Target, the protein with UniProt accession A3DCH1 (possibly one domain of it): NDLLYERTFDEGLCFPWHTCEDSGGKCDFAVVDVPGEPGNKAFRLTVIDKGQNKWSVQMRHRGITLEQGHTYTVRFTIWSDKSCRVYAKIGQMGEPYTEYWNNNWNPFNLTPGQKLTVEQNFTMNYPTDDTCEFTFHLGGELAAGTPYYVYLDDVSLYDP

Starting nanobody, numbered sequentially along the chain: QLQLVESGGGLVQPGGSLRLSCEASGFTFSDYSMYWYRQAPGKQRELVAFIQSSGSARYADSVKGRFTISRDNAKNTVYLQMNSLRPEDTAIYYCAKDRSTPWGNEEYWGKGTPVTVSS

Modelled complex:
Amino acid sequence: NDLLYERTFDEGLCFPWHTCEDSGGKCDFAVVDVPGEPGNKAFRLTVIDKGQNKWSVQMRHRGITLEQGHTYTVRFTIWSDKSCRVYAKIGQMGEPYTEYWNNNWNPFNLTPGQKLTVEQNFTMNYPTDDTCEFTFHLGGELAAGTPYYVYLDDVSLYDP
Amino acid sequence: QLQLVESGGGLVQPGGSLRLSCEASGFTFSDYSMYWYRQAPGKQRELVAFIQSSGSARYADSVKGRFTISRDNAKNTVYLQMNSLRPEDTAIYYCAKDRSTPWGNEEYWGKGTPVTVSS
């Protein structure tokens, strides 16, 4: 079973994927056609102002419960029209902000013209937590020169 | 001191309307997206609507066309106009300011304002 309500965007819907603007970050979003891929749509974030901090611009999906002892598969395809970094994580949406998956605290580097497909597993070793979110941080030092686009597609959080 | 104070909840009949307000203080309001969440007994807290600093708004499918989020940056206030209310809208409604990093400020929630739509 997949924990994400919206995964492919192909019907033009994106909720509950939404954005966050914090500390002067500014962004917008749309569900758009992927050029050269008939019938495929993606979530497109427009980074307008990077803000002060890495978390100042986000795209995220909330309403996630991670169950202790389960091993999950994280998968997504992400790309941008500029060289930028993206810090992706799955963790608590509030205090103490425990991160249960975060690519070993390493941002992903995006290169223009190259889609990056990520697939990783993690095991939930903490007590069951129903306060989780899957989020992508794009602000501050992660950002390229604004404005620019970041695209998310085929995103999954699978519990076999 | 950062504060979010919700008001405007109450008991209303199905088909009725309520307007919720959230007064914010202690931060530069115009720099942040603002959110309304709700939580019914025994359910996860769910995002209902959010509004970007520009005033651009988005809604959950379950409330689209019935609820309108708006903001007044001069008054540091975000609003939720709720029309055509249904029993399934019964919940505690929370205003939220956006979150910070693990090293920064935590996401702030108000105490909530209860809304009951009785059949």
């Amino acid at each position: 079973n997949d924990l994400l309500y919206e995964r492919t965007f192909d019907e033009g819907l994106c909720f509950p994927w939404h954005t966050c603007e914090d500390s002067g970050g500014k962004c917008d979003f749309a569900v758009v056609d992927v050029p050269g891929e008939p019938g495929n749509k993606a979530f497109r974030l427009t980074v307008i102002d990077k803000g002060q901090n890495k978390w100042s611009v986000q795209m995220r999906h909330r309403g996630i419960t991670l169950e202790q002892g389960h091993t999950y598969t994280v998968r997504f395809t992400i790309w941008s029209d500029k060289s930028c970094r993206v810090y992706a994580k799955i963790g608590q949406m509030g205090e103490p902000y425990t991160e249960y998956w975060n690519n070993n605290w390493n941002p992903f580097n995006l290169t223009p013209g190259q889609k990056l497909t990520v697939e990783q597993n993690f095991t939930m070793n903490y007590p069951t937590d129903d306060t989780c979110e899957f989020t992508f941080h794009l602000g501050g030092e992660l950002a390229a020169g604004t404005p620019y686009y970041v695209y998310l597609d085929d995103v999954s959080l699978y519990d076999p | 001191q950062l504060q979010l104070v919700e008001s405007g909840g109450g008991l209303v009949q199905p088909g009725g309307s309520l307007r919720l307000s959230c007064e914010a203080s202690g931060f530069t309001f115009s720099d942040y997206s603002m959110y309304w969440y709700r939580q019914a007994p025994g359910k996860q807290r769910e995002l209902v609507a959010f509004i970007q600093s520009s005033g651009s708004a988005r809604y959950a499918d379950s409330v689209k066309g019935r609820f309108t989020i708006s903001r007044d940056n001069a008054k540091n206030t975000v609003y939720l106009q709720m029309n055509s209310l249904r029993p399934e809208d019964t919940a505690i409604y929370y205003c939220a300011k956006d979150r910070s990093t693990p090293w920064g400020n935590e996401e702030y929630w108000g105490k909530g304002t209860p809304v009951t739509v009785s059949s």

All structures and binding outcomes here were predicted by computation, and none was measured in an assay.

## Trial 1: R99F

Binder R99, in CDR3, only grazed target D22. R99F was flagged for a predicted loss of affinity, and the starting design remained the parent sequence. The variant could not be placed reliably on the target, and so marginal an original contact did not explain the loss.

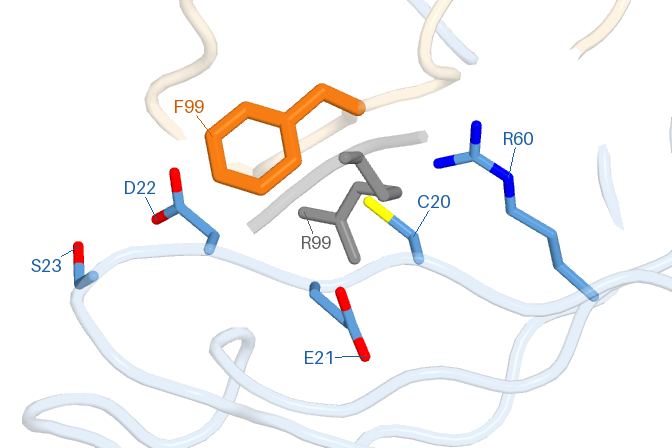
R99F near target C20, E21, D22, S23 and R60, with the old binder laid onto the new pose (old side chain gray, new one orange, target residues blue). These views use one predicted model apiece and draw its polar contacts as dashes; a bond that most other predictions lack is treated as absent in the text.

## Trial 2: R58W

In CDR2, binder R58 lay against target F29. Versus the parent sequence, R58W was predicted to bind about equally well, and it was not kept. Its binding geometry was uncertain, but one bulky side chain may have suited this spot no better than another.

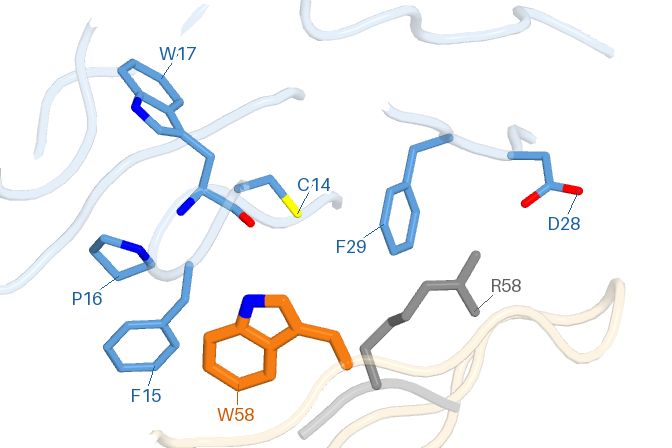
R58W beside target C14, F15, P16, W17, D28 and F29.

## Trial 3: R58T

R58T replaced the same arginine, resting on target F29, with a short, branched, uncharged residue. The mutation was predicted to be highly beneficial for binding, and the variant became the parent sequence.

T58 still met F29. Binder F50 gained packing on target T19, and the backbones of binder G104 and N105 formed hydrogen bonds to target W55 and Y97, respectively. Binder Y32, Y37 and L47 lost their respective contacts with target D22, R62 and H18. Less bulk at position 58 may have let the whole nanobody settle into a better fit.

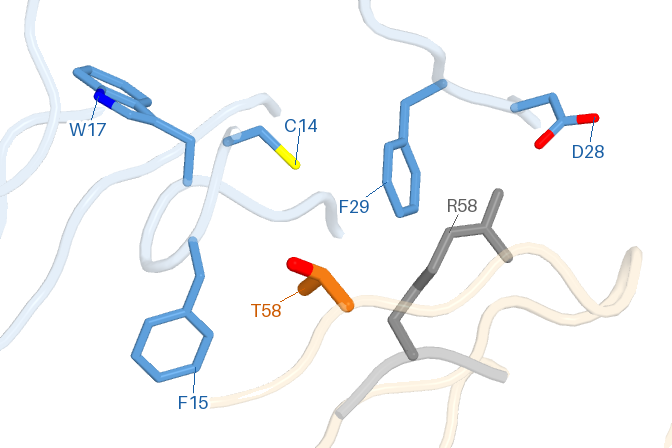
R58T beside target C14, F15, W17, D28 and F29.

## Trial 4: Y35D

Binder Y35, in CDR1, leaned on target H18 and hydrogen-bonded to target R60. The computed change in binding for Y35D was a large decrease, so tyrosine stayed. No dependable pose emerged. An acid might seem a natural partner for R60, but aspartate probably could not fill the space left by the aromatic ring.

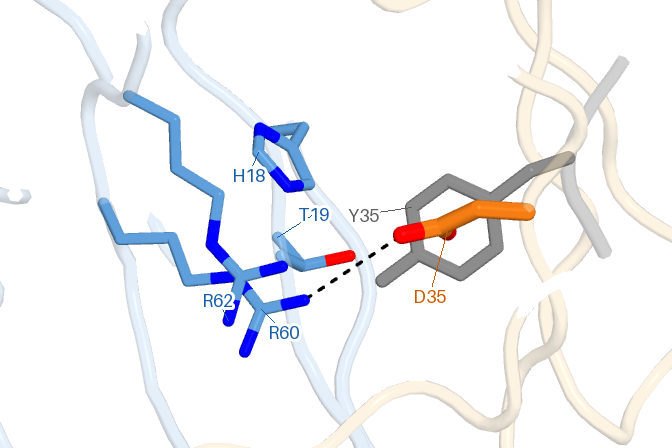
Y35D among target H18, T19, R60 and R62.

## Trial 5: T101M

Binder T101, in CDR3, made a hydrogen bond to target Y97. The T101M variant was expected to associate far less readily than the parent sequence and was dropped. Its contacts could not be assigned with confidence. Methionine is longer and has no hydroxyl, so crowding or loss of the bond to Y97 may have been responsible.

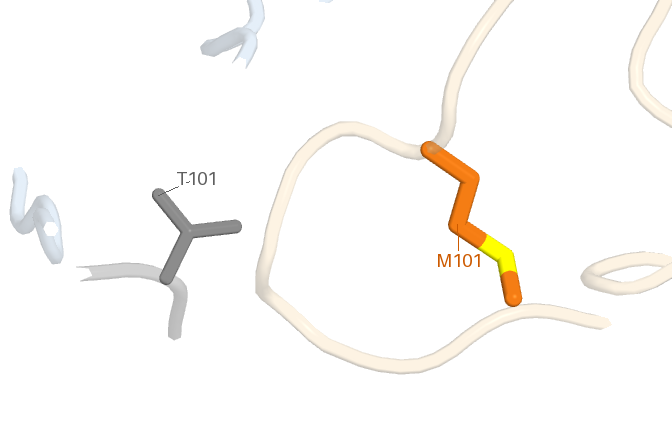
T101M, with the old binder laid onto the new pose and no target residue close enough to draw.

## Trial 6: D31W

In the parent sequence, D31 of CDR1 formed a salt bridge with target K26. D31W drew a flag for a large predicted affinity loss and was not carried forward. The model gave no trustworthy arrangement of the complex. A small acid plausibly suited the lysine's surroundings better than a large neutral ring.

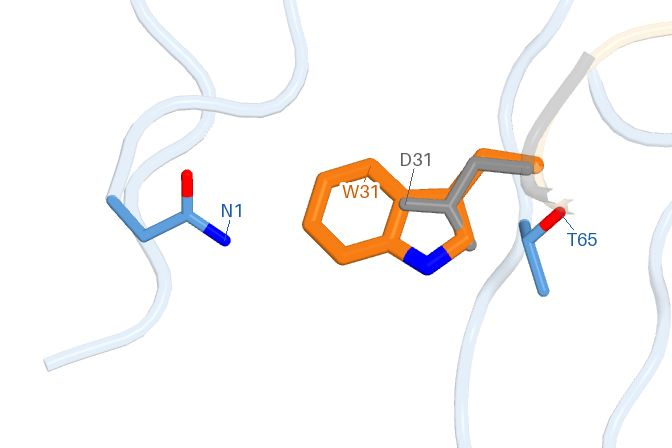
D31W with target N1 and T65, the old binder laid onto the new pose.

## Trial 7: Y35W

Y35W put a larger ring in place of the binder tyrosine that contacted target H18 and hydrogen-bonded to target R60. Versus the parent sequence, it was modelled to bind better, and it was carried forward with R58T.

W35 made only glancing contact with target R60 and R62, so the contacts did not account for the gain. Taken with Y35D, the result suggested that aromatic bulk mattered more here than the hydrogen bond.

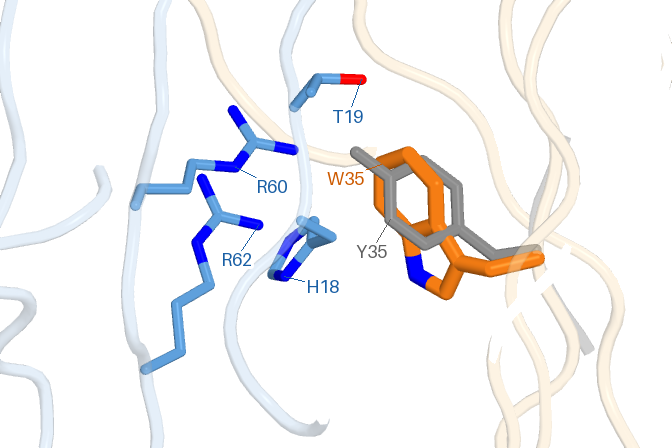
Y35W among target H18, T19, R60 and R62.

## Trial 8: S33K+Q52A

Binder S33, in CDR1, hydrogen-bonded to target E21. Binder Q52, in CDR2, hydrogen-bonded to target T19, E21 and the C27 backbone, and fitted against T19, D28 and F29. S33K+Q52A was predicted to be strongly detrimental relative to the parent sequence, and neither mutation was kept.

The variant had no reliable pose. Alanine could not reproduce the glutamine's polar network, and lysine may have been too long despite a charge complementary to E21. Their effects could not be separated.

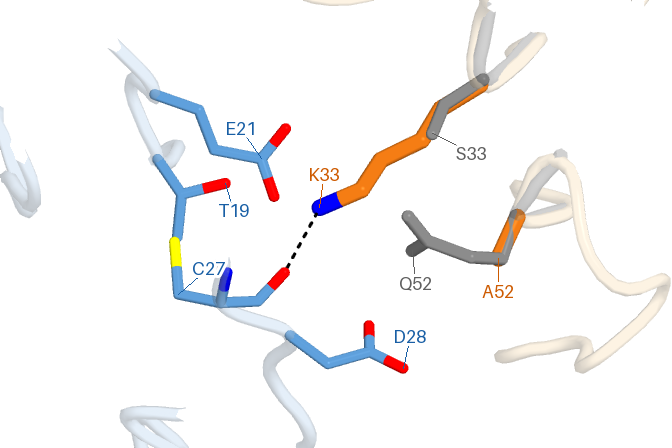
S33K+Q52A with target T19, E21, C27 and D28, the old binder laid onto the new pose.

## Trial 9: S30L+N105S

The backbone of binder S30, in CDR1, hydrogen-bonded to target K26. Binder N105, in CDR3, rested on target W55 and bonded through its backbone to target Y97. Computed binding fell sharply with S30L+N105S, leaving the parent sequence unchanged.

Both new residues preserved those contacts. Elsewhere, binder T101 and W103 lost hold of target Y97, and binder D61 lost its hydrogen bond to target Y5. Binder Y37, L47 and T58 gained contacts with target R62, H18 and F15, respectively. The looser fit around Y97 may have outweighed these gains, though neither mutation could be singled out.

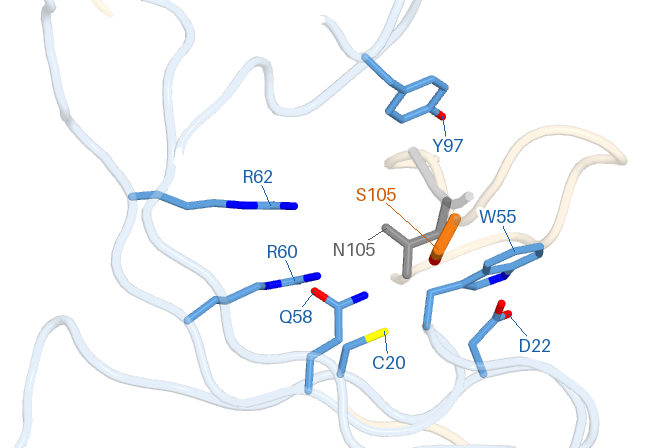
N105S near target C20, D22, W55, Q58, R60, R62 and Y97.

## Trial 10: A57T+N105T

Binder A57, in CDR2, just brushed target F29, while binder N105 lay on target W55 and made its backbone bond to target Y97. The A57T+N105T variant was expected to associate more readily than the parent sequence, and it took over that role.

T57 remained at the fringe of F29. T105 kept the bond to Y97 but packed against target D22 instead of W55. Binder T58 gained a hydrogen bond to the target F15 backbone, and binder E107 lost its packing against target R62. The branched threonines may have adjusted the loops favorably, but the credit belonged to the pair.

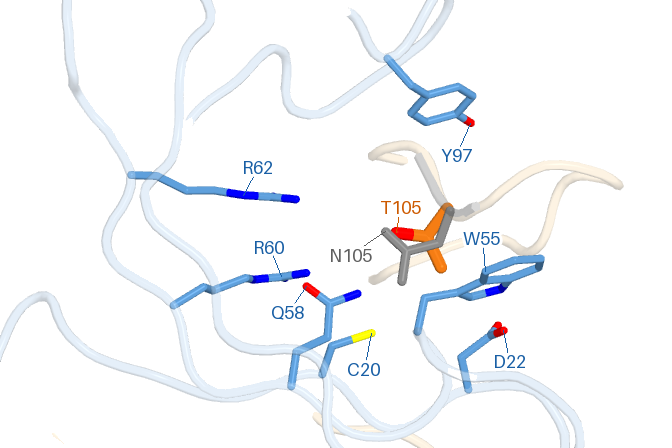
N105T near target C20, D22, W55, Q58, R60, R62 and Y97.

## Trial 11: S56I

Binder S56, in CDR2, hydrogen-bonded to target D28 and touched target F29. S56I was flagged for a predicted drop in affinity, and serine was retained.

I56 lay against both residues but could not supply the hydrogen bond. Binder Q52 lost its bond to target E21 and its packing on D28, and binder T58 lost its bond to the target F15 backbone. New contacts from binder D31, Q44 and W103 to target K26, D130 and E95, respectively, apparently did not make up for the disturbed CDR2 network.

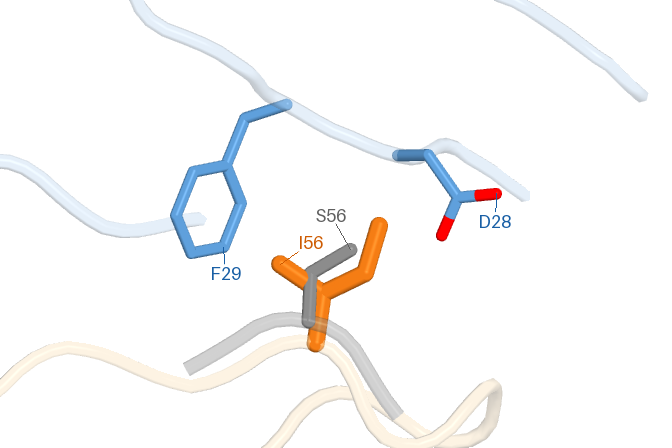
S56I beside target D28 and F29.

## Trial 12: T101V+T105N

Binder T101 hydrogen-bonded to target Y97, as did the backbone of binder T105, a residue that also touched target D22. Versus the parent sequence, T101V+T105N was predicted to bind far worse, and it was set aside.

Its placement on the target was unresolved. Valine has threonine's shape without the hydroxyl, so the result agreed with T101M in suggesting a role for that group. The simultaneous return to N105 could also have contributed.

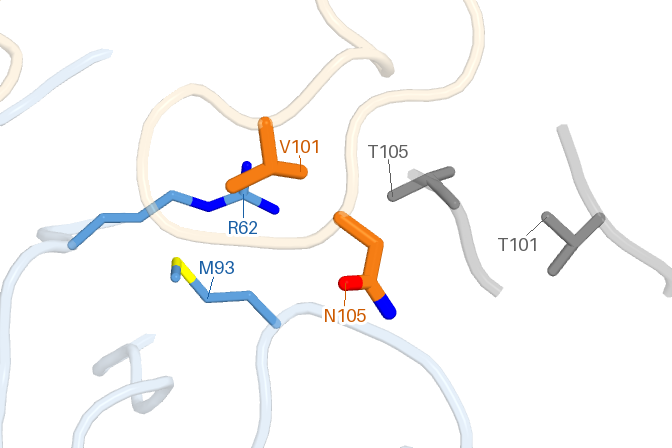
T101V+T105N with target R62 and M93, the old binder laid onto the new pose.

## Trial 13: W35Q

Binder W35 was only lightly in contact with target R60 and R62. Relative to the parent sequence, W35Q was predicted to be detrimental to binding, so tryptophan stayed.

Q35 skimmed target H18, R60 and R62, while binder S33, Q44 and L47 gained contacts with target E21, D130 and H18, respectively. These additions did not explain the decline, which again hinted at a preference for a large aromatic side chain.

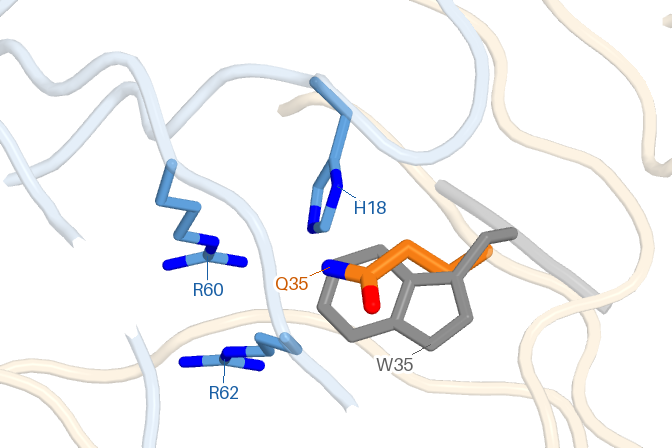
W35Q among target H18, R60 and R62.

## Trial 14: D31Q

In this parent sequence, binder D31 sat at the edge of contact with target E21 and K26. The computed change in binding for D31Q was a large decrease, and the mutation was not adopted. No well-defined pose resulted, and the faint original contacts did not explain so large an effect. As with D31W, removing a negative charge near K26 may have mattered.

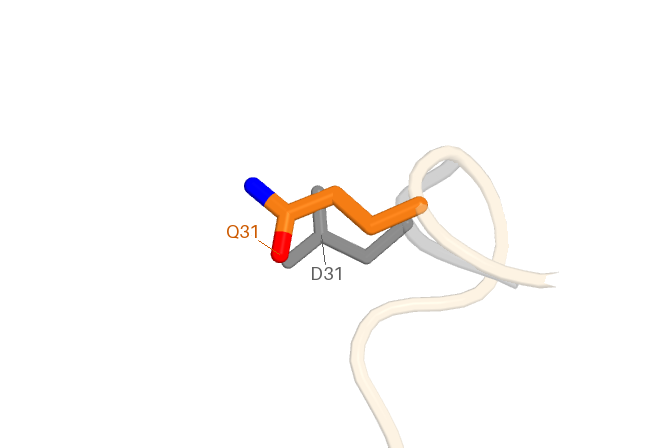
D31Q, with the old binder laid onto the new pose and no target residue near enough to draw.

## What the predictions favored

The best design came from trial 10 and carried Y35W+A57T+R58T+N105T. It was predicted to bind far better than the start, and its interface was modelled with confidence.

Best design: QLQLVESGGGLVQPGGSLRLSCEASGFTFSDYSMWWYRQAPGKQRELVAFIQSSGSTTYADSVKGRFTISRDNAKNTVYLQMNSLRPEDTAIYYCAKDRSTPWGTEEYWGKGTPVTVSS

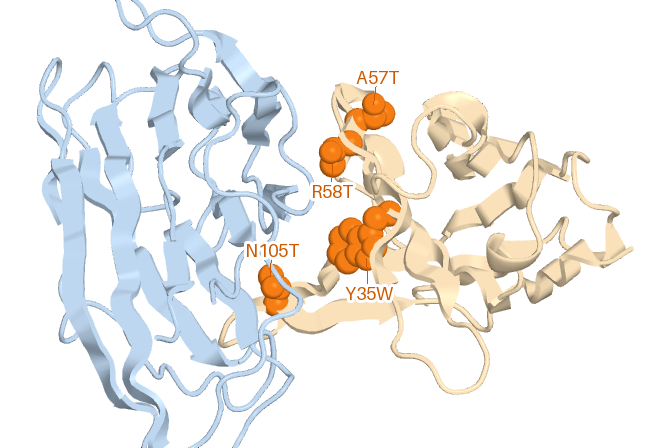
The whole final complex, with the target pale blue, the binder pale orange and the side chains that differ from the start as orange spheres.

The predictions favored a CDR2 rich in small or neutral polar side chains. Binder Q52 tied together target T19, E21 and C27 through F29. Binder S53, joined by S33 from CDR1, hydrogen-bonded to target E21, while binder S54 and S56 bonded to target D28. Beside target F15 and F29, compact T58 was much preferred to arginine or tryptophan. Binder F50 covered target H18, T19 and F29, and framework L47 and A60 met target F15, though these hydrophobic positions were never varied.

In CDR3, the favored design paired D98 and E107, also unvaried, with target R60 and R62, and gathered T101, W103 and the T105 backbone around target Y97. Threonines at binder positions 57 and 105 were supported only as a pair. In CDR1, the predictions preferred aspartate at 31 and tryptophan at 35, despite their sparse contacts.

The predictions argued against neutral replacements for binder D31, smaller polar residues at 35, and hydrophobic replacements for the hydroxyl-bearing S56 and T101. They also strongly disfavored the combinations S33K+Q52A and S30L+N105S.